# Designing a minibinder against an Acinetobacter DUF596 protein

The target was a DUF596 domain-containing protein from Acinetobacter, or possibly one domain of it.

Target sequence: MEIKQLTPAEITRNDYGFWTHPVLDEYLNQVLGDREFMTNSEHLHMMNYFNINLRQTQMEWDCSEELSDKYWGDGDIDAVAEWQPTQPQGDGWFLVSINDTDDGPIAWWAKEKVA

Its site spanned helices, strands and loops, and was rich in aspartate and glutamate, with aromatic side chains and glycines among them. The 92-residue binder met it mainly through its third strand and second helix.

Starting binder: VSERLRRLLELLFSEFRSILESFNFDYVMSFSPRYSKPDPNVIRVRETDRGFRFQVRVSDDDDDIDVEKIIENFRRHVEYYAEKREERRRRQ

Here is the predicted structure of the unmutated complex.
Amino acid sequence: MEIKQLTPAEITRNDYGFWTHPVLDEYLNQVLGDREFMTNSEHLHMMNYFNINLRQTQMEWDCSEELSDKYWGDGDIDAVAEWQPTQPQGDGWFLVSINDTDDGPIAWWAKEKVA
Amino acid sequence: VSERLRRLLELLFSEFRSILESFNFDYVMSFSPRYSKPDPNVIRVRETDRGFRFQVRVSDDDDDIDVEKIIENFRRHVEYYAEKREERRRRQ
């Protein structure tokens, strides 16, 4: 049985600027299958499984007005590829996904919990 | 909902539906009206499986809405995910 840890990885955003960390992607496929959303309990379980804290950056509040107008005004999801999500304040945050949601694109950042 | 916004919604839903059905997607399409500011009016479209998602904000106060650009962007988006669906099927 191989236990994989969630650590910083090369970010390889697709044509539309979306990306999921490969270890996280494997976990989500096993836990969610075809489901789109986690419950709060599943979210907490994932954080405990990887021993991480999570923070999110929402494109709507993080990006330039120009990119916001392209995404929400024109329906141009190429705007996501141009968006560089702001890292949370503090040391040790690393990106684990950029994905689209009903509230627009969201970047997820992880930080290893320190005992 | 104003008459202008209703006509815009009818146009966009009709065009989006036509595109989605031409590529044989199962989809959900909805409109979320503004209940209070600053919440915008939003059209959302998504594939019923884990797939693409598209959203655009519309306002009956905005004379600058470029409907043809929105439809073109939606078509490009659907075509992209149709190609990814074919790639996925060939790998099975």
């Amino acid at each position: 049985m191989e236990i994989k840890q969630l650590t910083p990885a090369e970010i390889t955003r697709n044509d539309y600027g979306f990306w999921t960390h490969p270890v996280l992607d494997e976990y989500l496929n096993q836990v969610l299958g075809d489901r789109e959303f986690m419950t709060n309990s599943e979210h907490l379980h994932m954080m405990n499984y990887f021993n991480i804290n999570l923070r999110q950056t929402q494109m709507e509040w993080d990006c330039s007005e120009e990119l916001s107008d392209k995404y929400w005004g024109d329906g141009d999801i190429d705007a996501v590829a141009e968006w560089q999500p702001t890292q949370p304040q503090g040391d040790g945050w690393f990106l684990v996904s950029i994905n689209d949601t009903d509230d627009g694109p969201i970047a997820w950042w992880a930080k290893e919990k320190v005992a | 909902v104003s008459e202008r916004l209703r006509r815009l919604l009818e146009l966009l839903f009709s065009e989006f539906r036509s595109i989605l059905e031409s590529f044989n997607f199962d989809y959900v399409m909805s409109f979320s009206p503004r209940y209070s500011k600053p919440d915008p009016n939003v059209i959302r479209v998504r594939e019923t499986d884990r797939g693409f998602r598209f959203q655009v904000r519309v306002s009956d106060d905005d004379d600058d809405i470029d409907v043809e650009k929105i439809i073109e962007n939606f078509r490009r988006h659907v075509e992209y995910y149709a190609e990814k669906r074919e790639e996925r099927r060939r790998r099975q």

All structures and outcomes here were computed rather than measured, with changes in binding inferred from how a structure prediction model rated each variant's interface.

## Trial 1: phenylalanine 54 to glutamine, isoleucine 70 to leucine, arginine 76 to lysine

On the binder's third strand, Phe54 rested against the target's Gly75. On its second helix, Ile70 touched target Asp74, and Arg76 formed salt bridges with target Asp76 and Asp78. Together, the swaps were predicted to diminish binding greatly. No reliable pose emerged, and no single swap could be blamed.

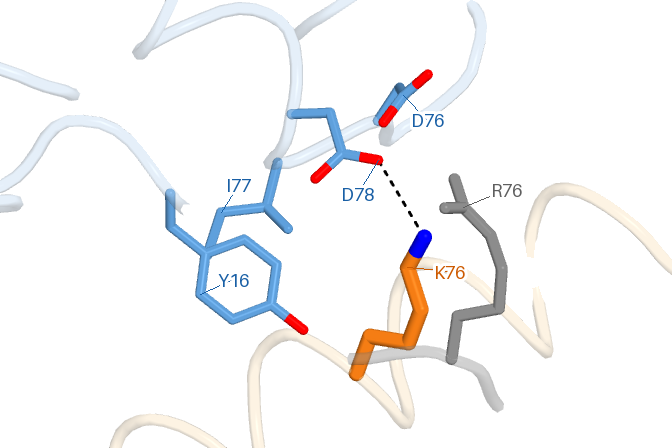
Arginine 76 to lysine, with the old side chain gray, the new one orange, and target Tyr16, Asp76, Ile77 and Asp78 blue. Each close-up shows one of several predicted models, with close polar atoms joined by dashes; some don't hold up in repeat predictions, and the text doesn't count them.

## Trial 2: phenylalanine 54 to tyrosine

This swap added a hydroxyl to the ring lying on the target's Gly75. The modelled interface deteriorated, and the binder's placement became uncertain. Perhaps the extra group lacked room or a partner.

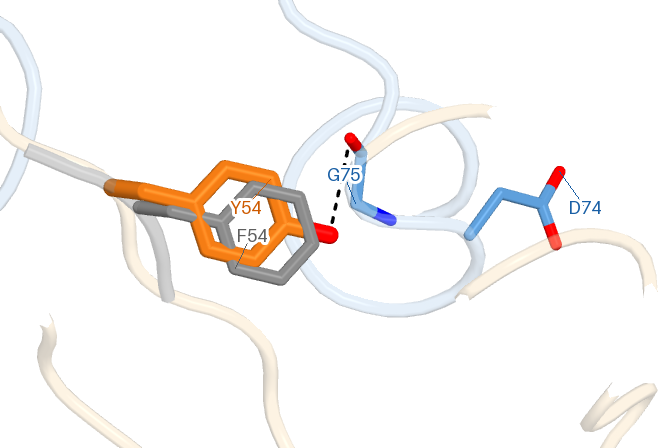
Phenylalanine 54 to tyrosine beside target Asp74 and Gly75.

## Trial 3: glutamine 55 to glutamate, arginine 57 to alanine, isoleucine 70 to threonine

The binder's Gln55 hydrogen-bonded to target Tyr71 and the Thr101 backbone. Further along the strand, Arg57 paired with target Glu60 and lay against Trp72, while Ile70 touched target Asp74. Predicted binding fell sharply, leaving no dependable pose. Removing a positive charge while adding a negative one probably suited this acidic surface poorly.

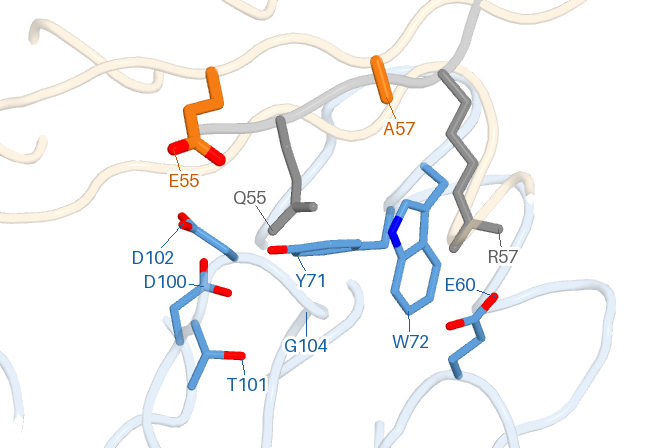
Glutamine 55 to glutamate and arginine 57 to alanine, overlaid on the earlier pose near target Glu60, Tyr71, Trp72 and Thr101.

## Trial 4: valine 56 to leucine, valine 58 to isoleucine

In the binder's third strand, Val56 only grazed the target's Trp72 to Gly75 stretch, and Val58 had no lasting contact. The modelled interface improved, making this variant the current lead.

Leu56 reached target Asp74, while Ile58 stayed clear. Binder Tyr80 gained packing against target Phe18 and Ile77, and Gln55 traded target Tyr71 for the Asp102 backbone. The larger side chains may have adjusted how strand and helix sat together.

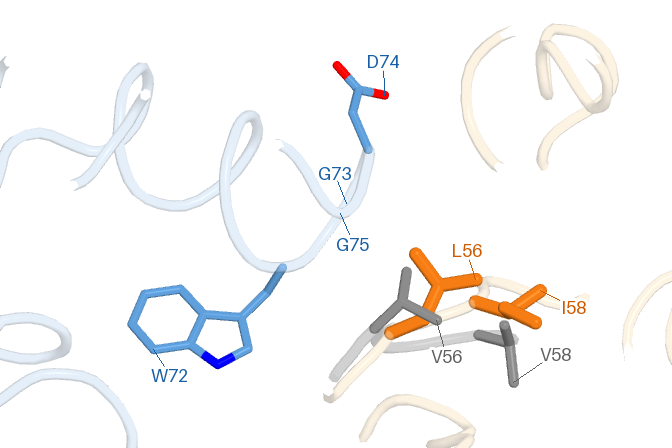
Valine 56 to leucine and valine 58 to isoleucine, with target Trp72, Gly73, Asp74 and Gly75.

## Trial 5: phenylalanine 54 to glutamine

The binder's Phe54 still covered target Gly75 in the current lead. Swapping it alone was predicted to diminish binding. Gln54 merely brushed target Tyr71 and Gly75, and the binder's Leu56 and Tyr80 lost their packing on target Asp74 and Ile77, respectively. Here, glutamine apparently offered nothing to replace the ring's contact.

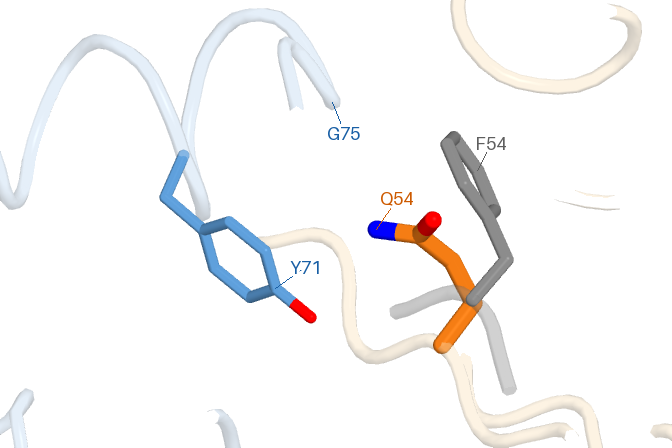
Phenylalanine 54 to glutamine near target Tyr71 and Gly75.

## Trial 6: glycine 51 to serine, arginine 57 to glutamine, arginine 76 to methionine

The binder's Gly51, in the third strand, skimmed target Glu36. Arg57 paired with target Glu60, and Arg76 with target Asp76 and Asp78. A large deterioration of the modelled interface followed. The model could not settle on a pose, plausibly because neither neutral replacement could keep its arginine's salt bridges.

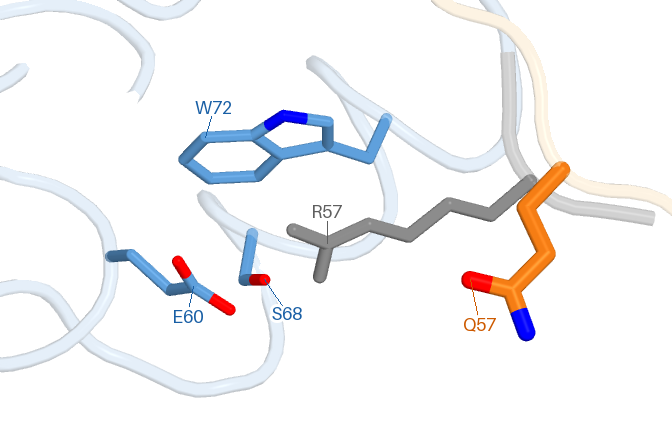
Arginine 57 to glutamine, overlaid on the earlier pose beside target Glu60, Ser68 and Trp72.

## Trial 7: phenylalanine 54 to tyrosine, arginine 76 to methionine, tyrosine 81 to glutamate

Binder Phe54 lay on target Gly75, Arg76 bridged target Asp76 and Asp78, and the helical Tyr81 lightly touched target Asp100. The combination was predicted to diminish binding severely, and it docked unreliably. Tyr54 had already fared poorly alone, and Glu81 may have added repulsion near target Asp100.

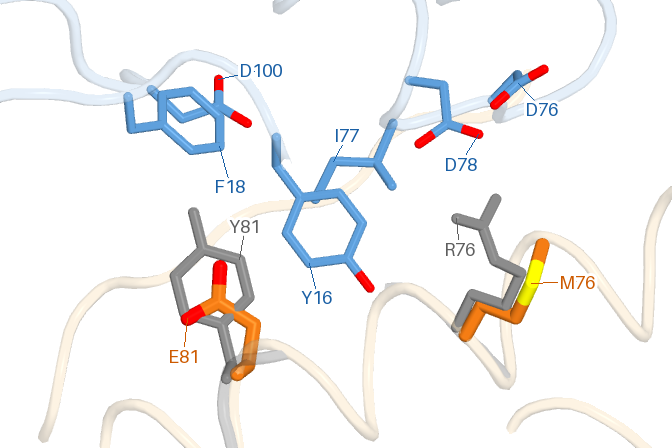
Arginine 76 to methionine and tyrosine 81 to glutamate, overlaid on the earlier pose near target Asp76, Asp78 and Asp100.

## Trial 8: glutamine 55 to tyrosine, leucine 56 to isoleucine, tyrosine 81 to lysine

The binder's Gln55 bonded to the backbone of target Asp102, Leu56 touched target Asp74, and Tyr81 grazed target Asp100. The modelled interface deteriorated greatly. Without a trustworthy pose the cause stayed unclear, though adding a positive charge was evidently not enough.

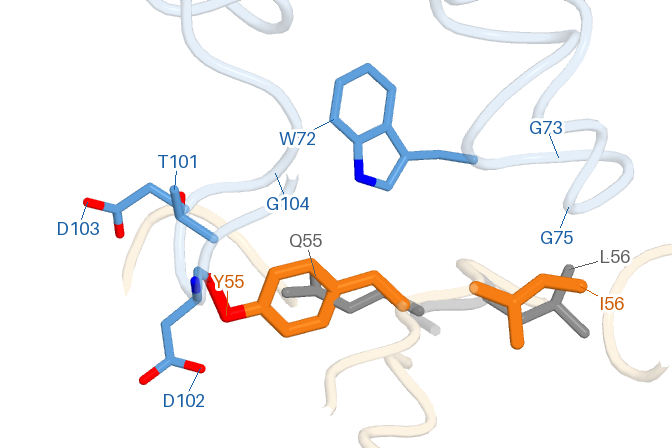
Glutamine 55 to tyrosine and leucine 56 to isoleucine, with target Trp72, Gly75, Thr101 and Asp102.

## Trial 9: valine 42 to arginine

Val42, in the binder's second strand, had no persistent contact with the target. This lone swap brought a steep drop in predicted binding and an unresolved pose. Contacts did not explain it, but a long, charged side chain may have disturbed the binder's own packing.

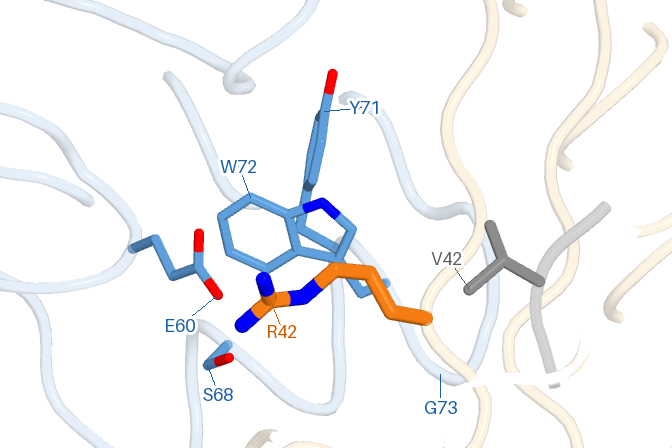
Valine 42 to arginine, overlaid on the earlier pose with target Glu60, Ser68, Tyr71 and Trp72.

## Trial 10: glutamate 47 to valine, glutamine 55 to glutamate, isoleucine 70 to leucine

The binder's Glu47, in the second strand, made no regular target contact. Gln55 bonded to the target's Asp102 backbone, and Ile70 touched target Asp74. These swaps were predicted to boost binding, and all three entered the current lead.

Val47 remained off the interface, Glu55 lay against target Trp72, and Leu70 kept the Asp74 contact. Binder His77 gained a hydrogen bond to the target's Gly75 backbone. That bond may have helped, but the swaps' contributions could not be separated.

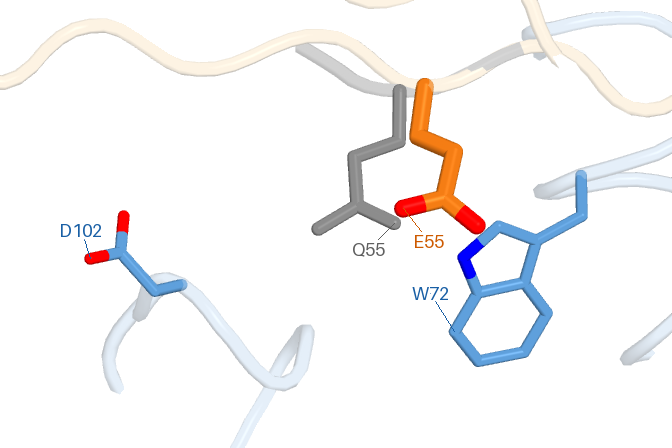
Glutamine 55 to glutamate with target Trp72 and Asp102.

## Trial 11: tyrosine 81 to arginine

By now the binder's Tyr81 hydrogen-bonded to target Asp100. With arginine there, the modelled interface improved, and the swap was carried forward.

Arg81 formed a salt bridge with target Glu36. The binder's loop residue Arg50 gained bridges to target Asp34 and Glu36, although Leu56 left target Asp74. Arginine's reach and charge probably suited this cluster of carboxylates.

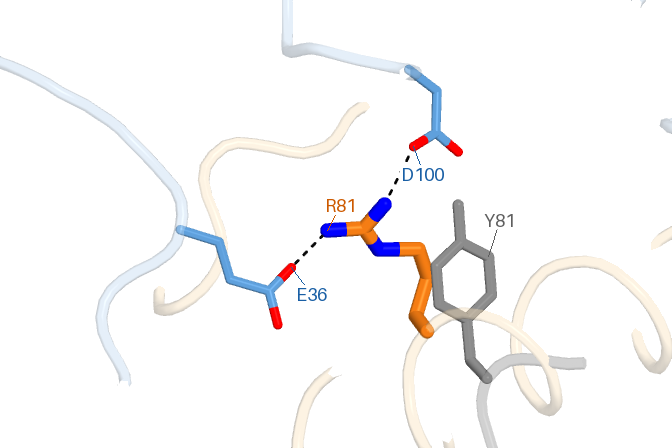
Tyrosine 81 to arginine with target Glu36 and Asp100.

## Trial 12: valine 42 to arginine, histidine 77 to methionine

Binder Val42 still lay off the interface. His77, on the second helix, touched target Tyr71 and Ile77 and bonded to the Gly75 backbone. The pair was predicted to diminish binding greatly.

Arg42 scarcely reached target Asp69, and Met77 kept only target Ile77. The binder's Arg46 and Arg50 lost salt bridges to target Asp102 and Asp34, respectively. Methionine could not supply histidine's hydrogen bond, but Arg42 alone might have explained the decline.

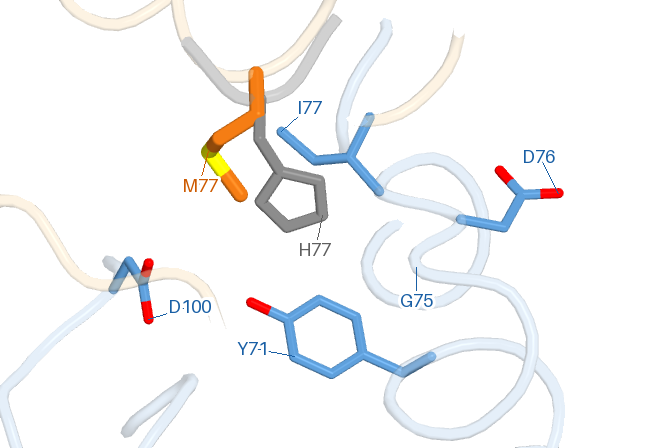
Histidine 77 to methionine among target Tyr71, Gly75, Ile77 and Asp100.

## Trial 13: glycine 51 to phenylalanine, arginine 76 to lysine, arginine 81 to isoleucine

The binder's Gly51 shared a backbone hydrogen bond with target Asp102. Arg76 bridged target Asp76 and Asp78 and touched Ile77, while Arg81 paired with target Glu36. Predicted binding declined.

Phe51 packed against target Phe37 and Asp102 without the backbone bond, Lys76 kept only the Asp78 bridge, and Ile81 lost steady contact. Binder Arg88 picked up target Glu36, but Arg50 released target Asp34. The new contacts seemingly did not repay the lost polar ones.

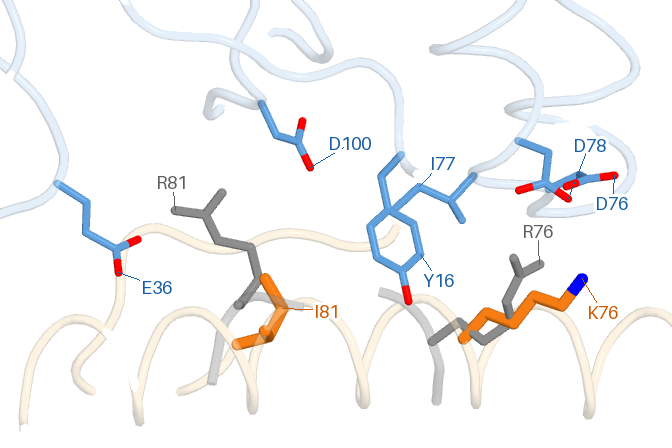
Arginine 76 to lysine and arginine 81 to isoleucine, with target Glu36, Asp76, Asp78 and Asp100.

## Trial 14: leucine 56 to glutamine, arginine 76 to threonine, arginine 91 to serine

Binder Leu56 grazed the target's Trp72 to Gly75 stretch, and Arg76 held its aspartate partners. Late in the second helix, Arg91 paired with target Asp25 and touched Asn29. The modelled interface deteriorated sharply, with no credible pose. Short, neutral side chains presumably could not replace the arginines, and polar Gln56 may have unsettled the strand.

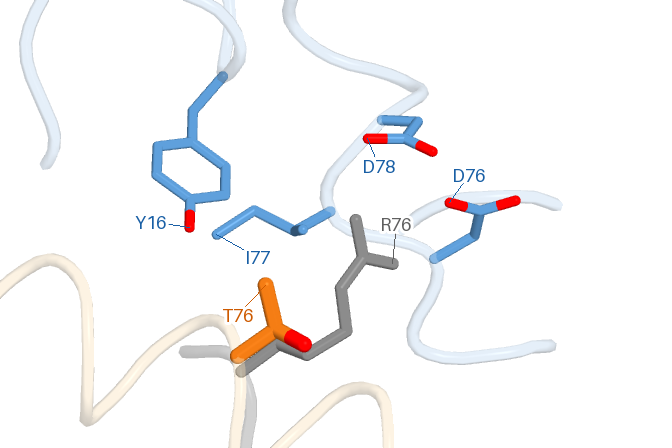
Arginine 76 to threonine near target Tyr16, Asp76, Ile77 and Asp78.

## Trial 15: leucine 9 to valine, phenylalanine 54 to glutamine, arginine 76 to lysine

Leu9, in the binder's first helix, had no stable target contact. Phe54 lay on target Gly75, and Arg76 engaged target Asp76, Ile77 and Asp78. The trio was predicted to boost binding and became the current lead.

Val9 stayed off the interface, while Gln54 hydrogen-bonded to the target's Tyr71 backbone. Lys76 touched target Tyr16 and retained the Asp78 bridge, and binder Phe52 gained target Thr101. Gln54 had lacked its hydrogen bond in trial 5, suggesting that its value depended on the surrounding sequence.

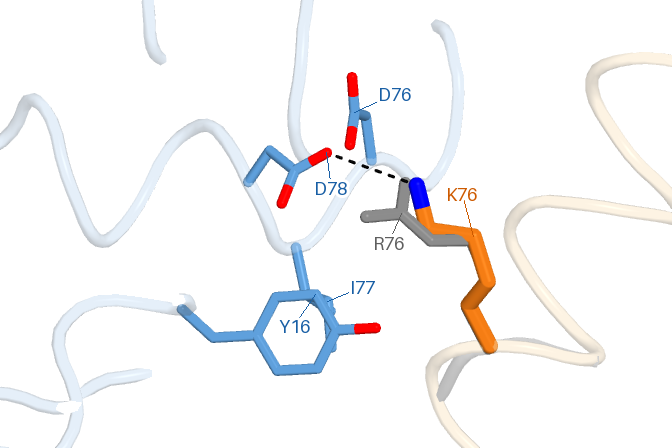
Arginine 76 to lysine with target Tyr16, Asp76, Ile77 and Asp78.

## Trial 16: arginine 50 to alanine, arginine 53 to histidine

The binder's Arg50 bridged target Asp34 and Glu36, while Arg53, on the third strand, lay against target Asp102 and bonded to its backbone. Predicted binding dropped steeply.

Ala50 only brushed target Glu36, whereas His53 preserved the Asp102 contacts. Binder Gly51, Phe52 and Gln54 also lost contacts. The missing Arg50 bridges were the likelier cause, though neither swap was tried alone.

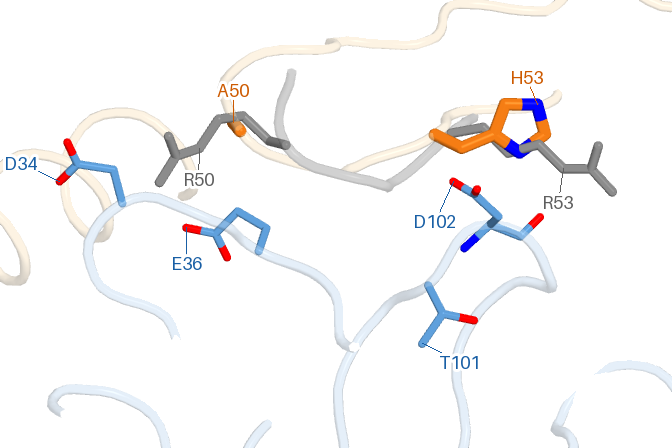
Arginine 50 to alanine and arginine 53 to histidine, with target Asp34, Glu36, Thr101 and Asp102.

## The final design

The best design came from trial 15 and combined the swaps of trials 4, 10, 11 and 15. Its interface was confidently modelled, and its predicted binding far exceeded that of the start.

Final binder: VSERLRRLVELLFSEFRSILESFNFDYVMSFSPRYSKPDPNVIRVRVTDRGFRQELRISDDDDDIDVEKLIENFRKHVEYRAEKREERRRRQ

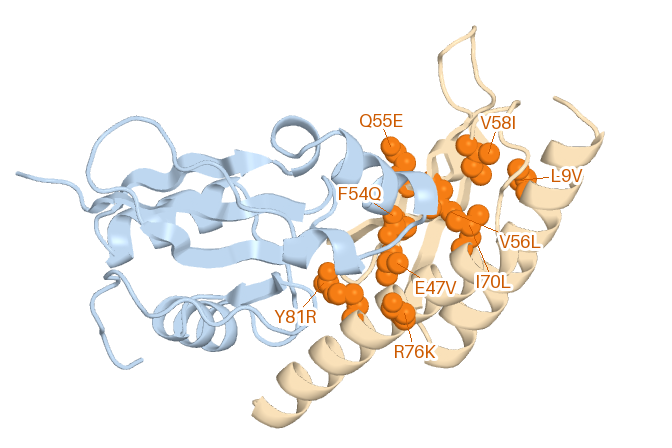
The whole final complex, with the target pale blue, the binder pale orange, and side chains that differ from the start as orange spheres.

## What this target wants from a binder

The predictions favored long, positive side chains facing the target's carboxylates. Binder Arg50 met target Asp34 and Glu36, Arg57 met Glu60, and Lys76 met Asp78. Arg81, the only gain isolated by a single swap, finally bridged target Glu36 and Asp100. Binder Arg46, Lys69, Arg89 and Arg91 supplied further salt bridges.

They also favored hydrogen bonds to the target's backbone, from binder Gly51, Arg53, Gln54, Arg57 and Asn73. Binder Leu70 packed on target Asp74, the polar ring of His77 on target Ile77, and the aromatic Tyr80 on target Tyr16 and Phe18. Leu56 and Ile58 perhaps provided hydrophobic support.

The predictions argued against arginine at binder position 42, tyrosine at 54, and neutral replacements at 50, 57, 76 or 81, although those neutral swaps were tried only in combinations. Gln54, Glu55, Leu70 and Lys76 each appeared in both better and worse variants, so they were favored only in the right surroundings.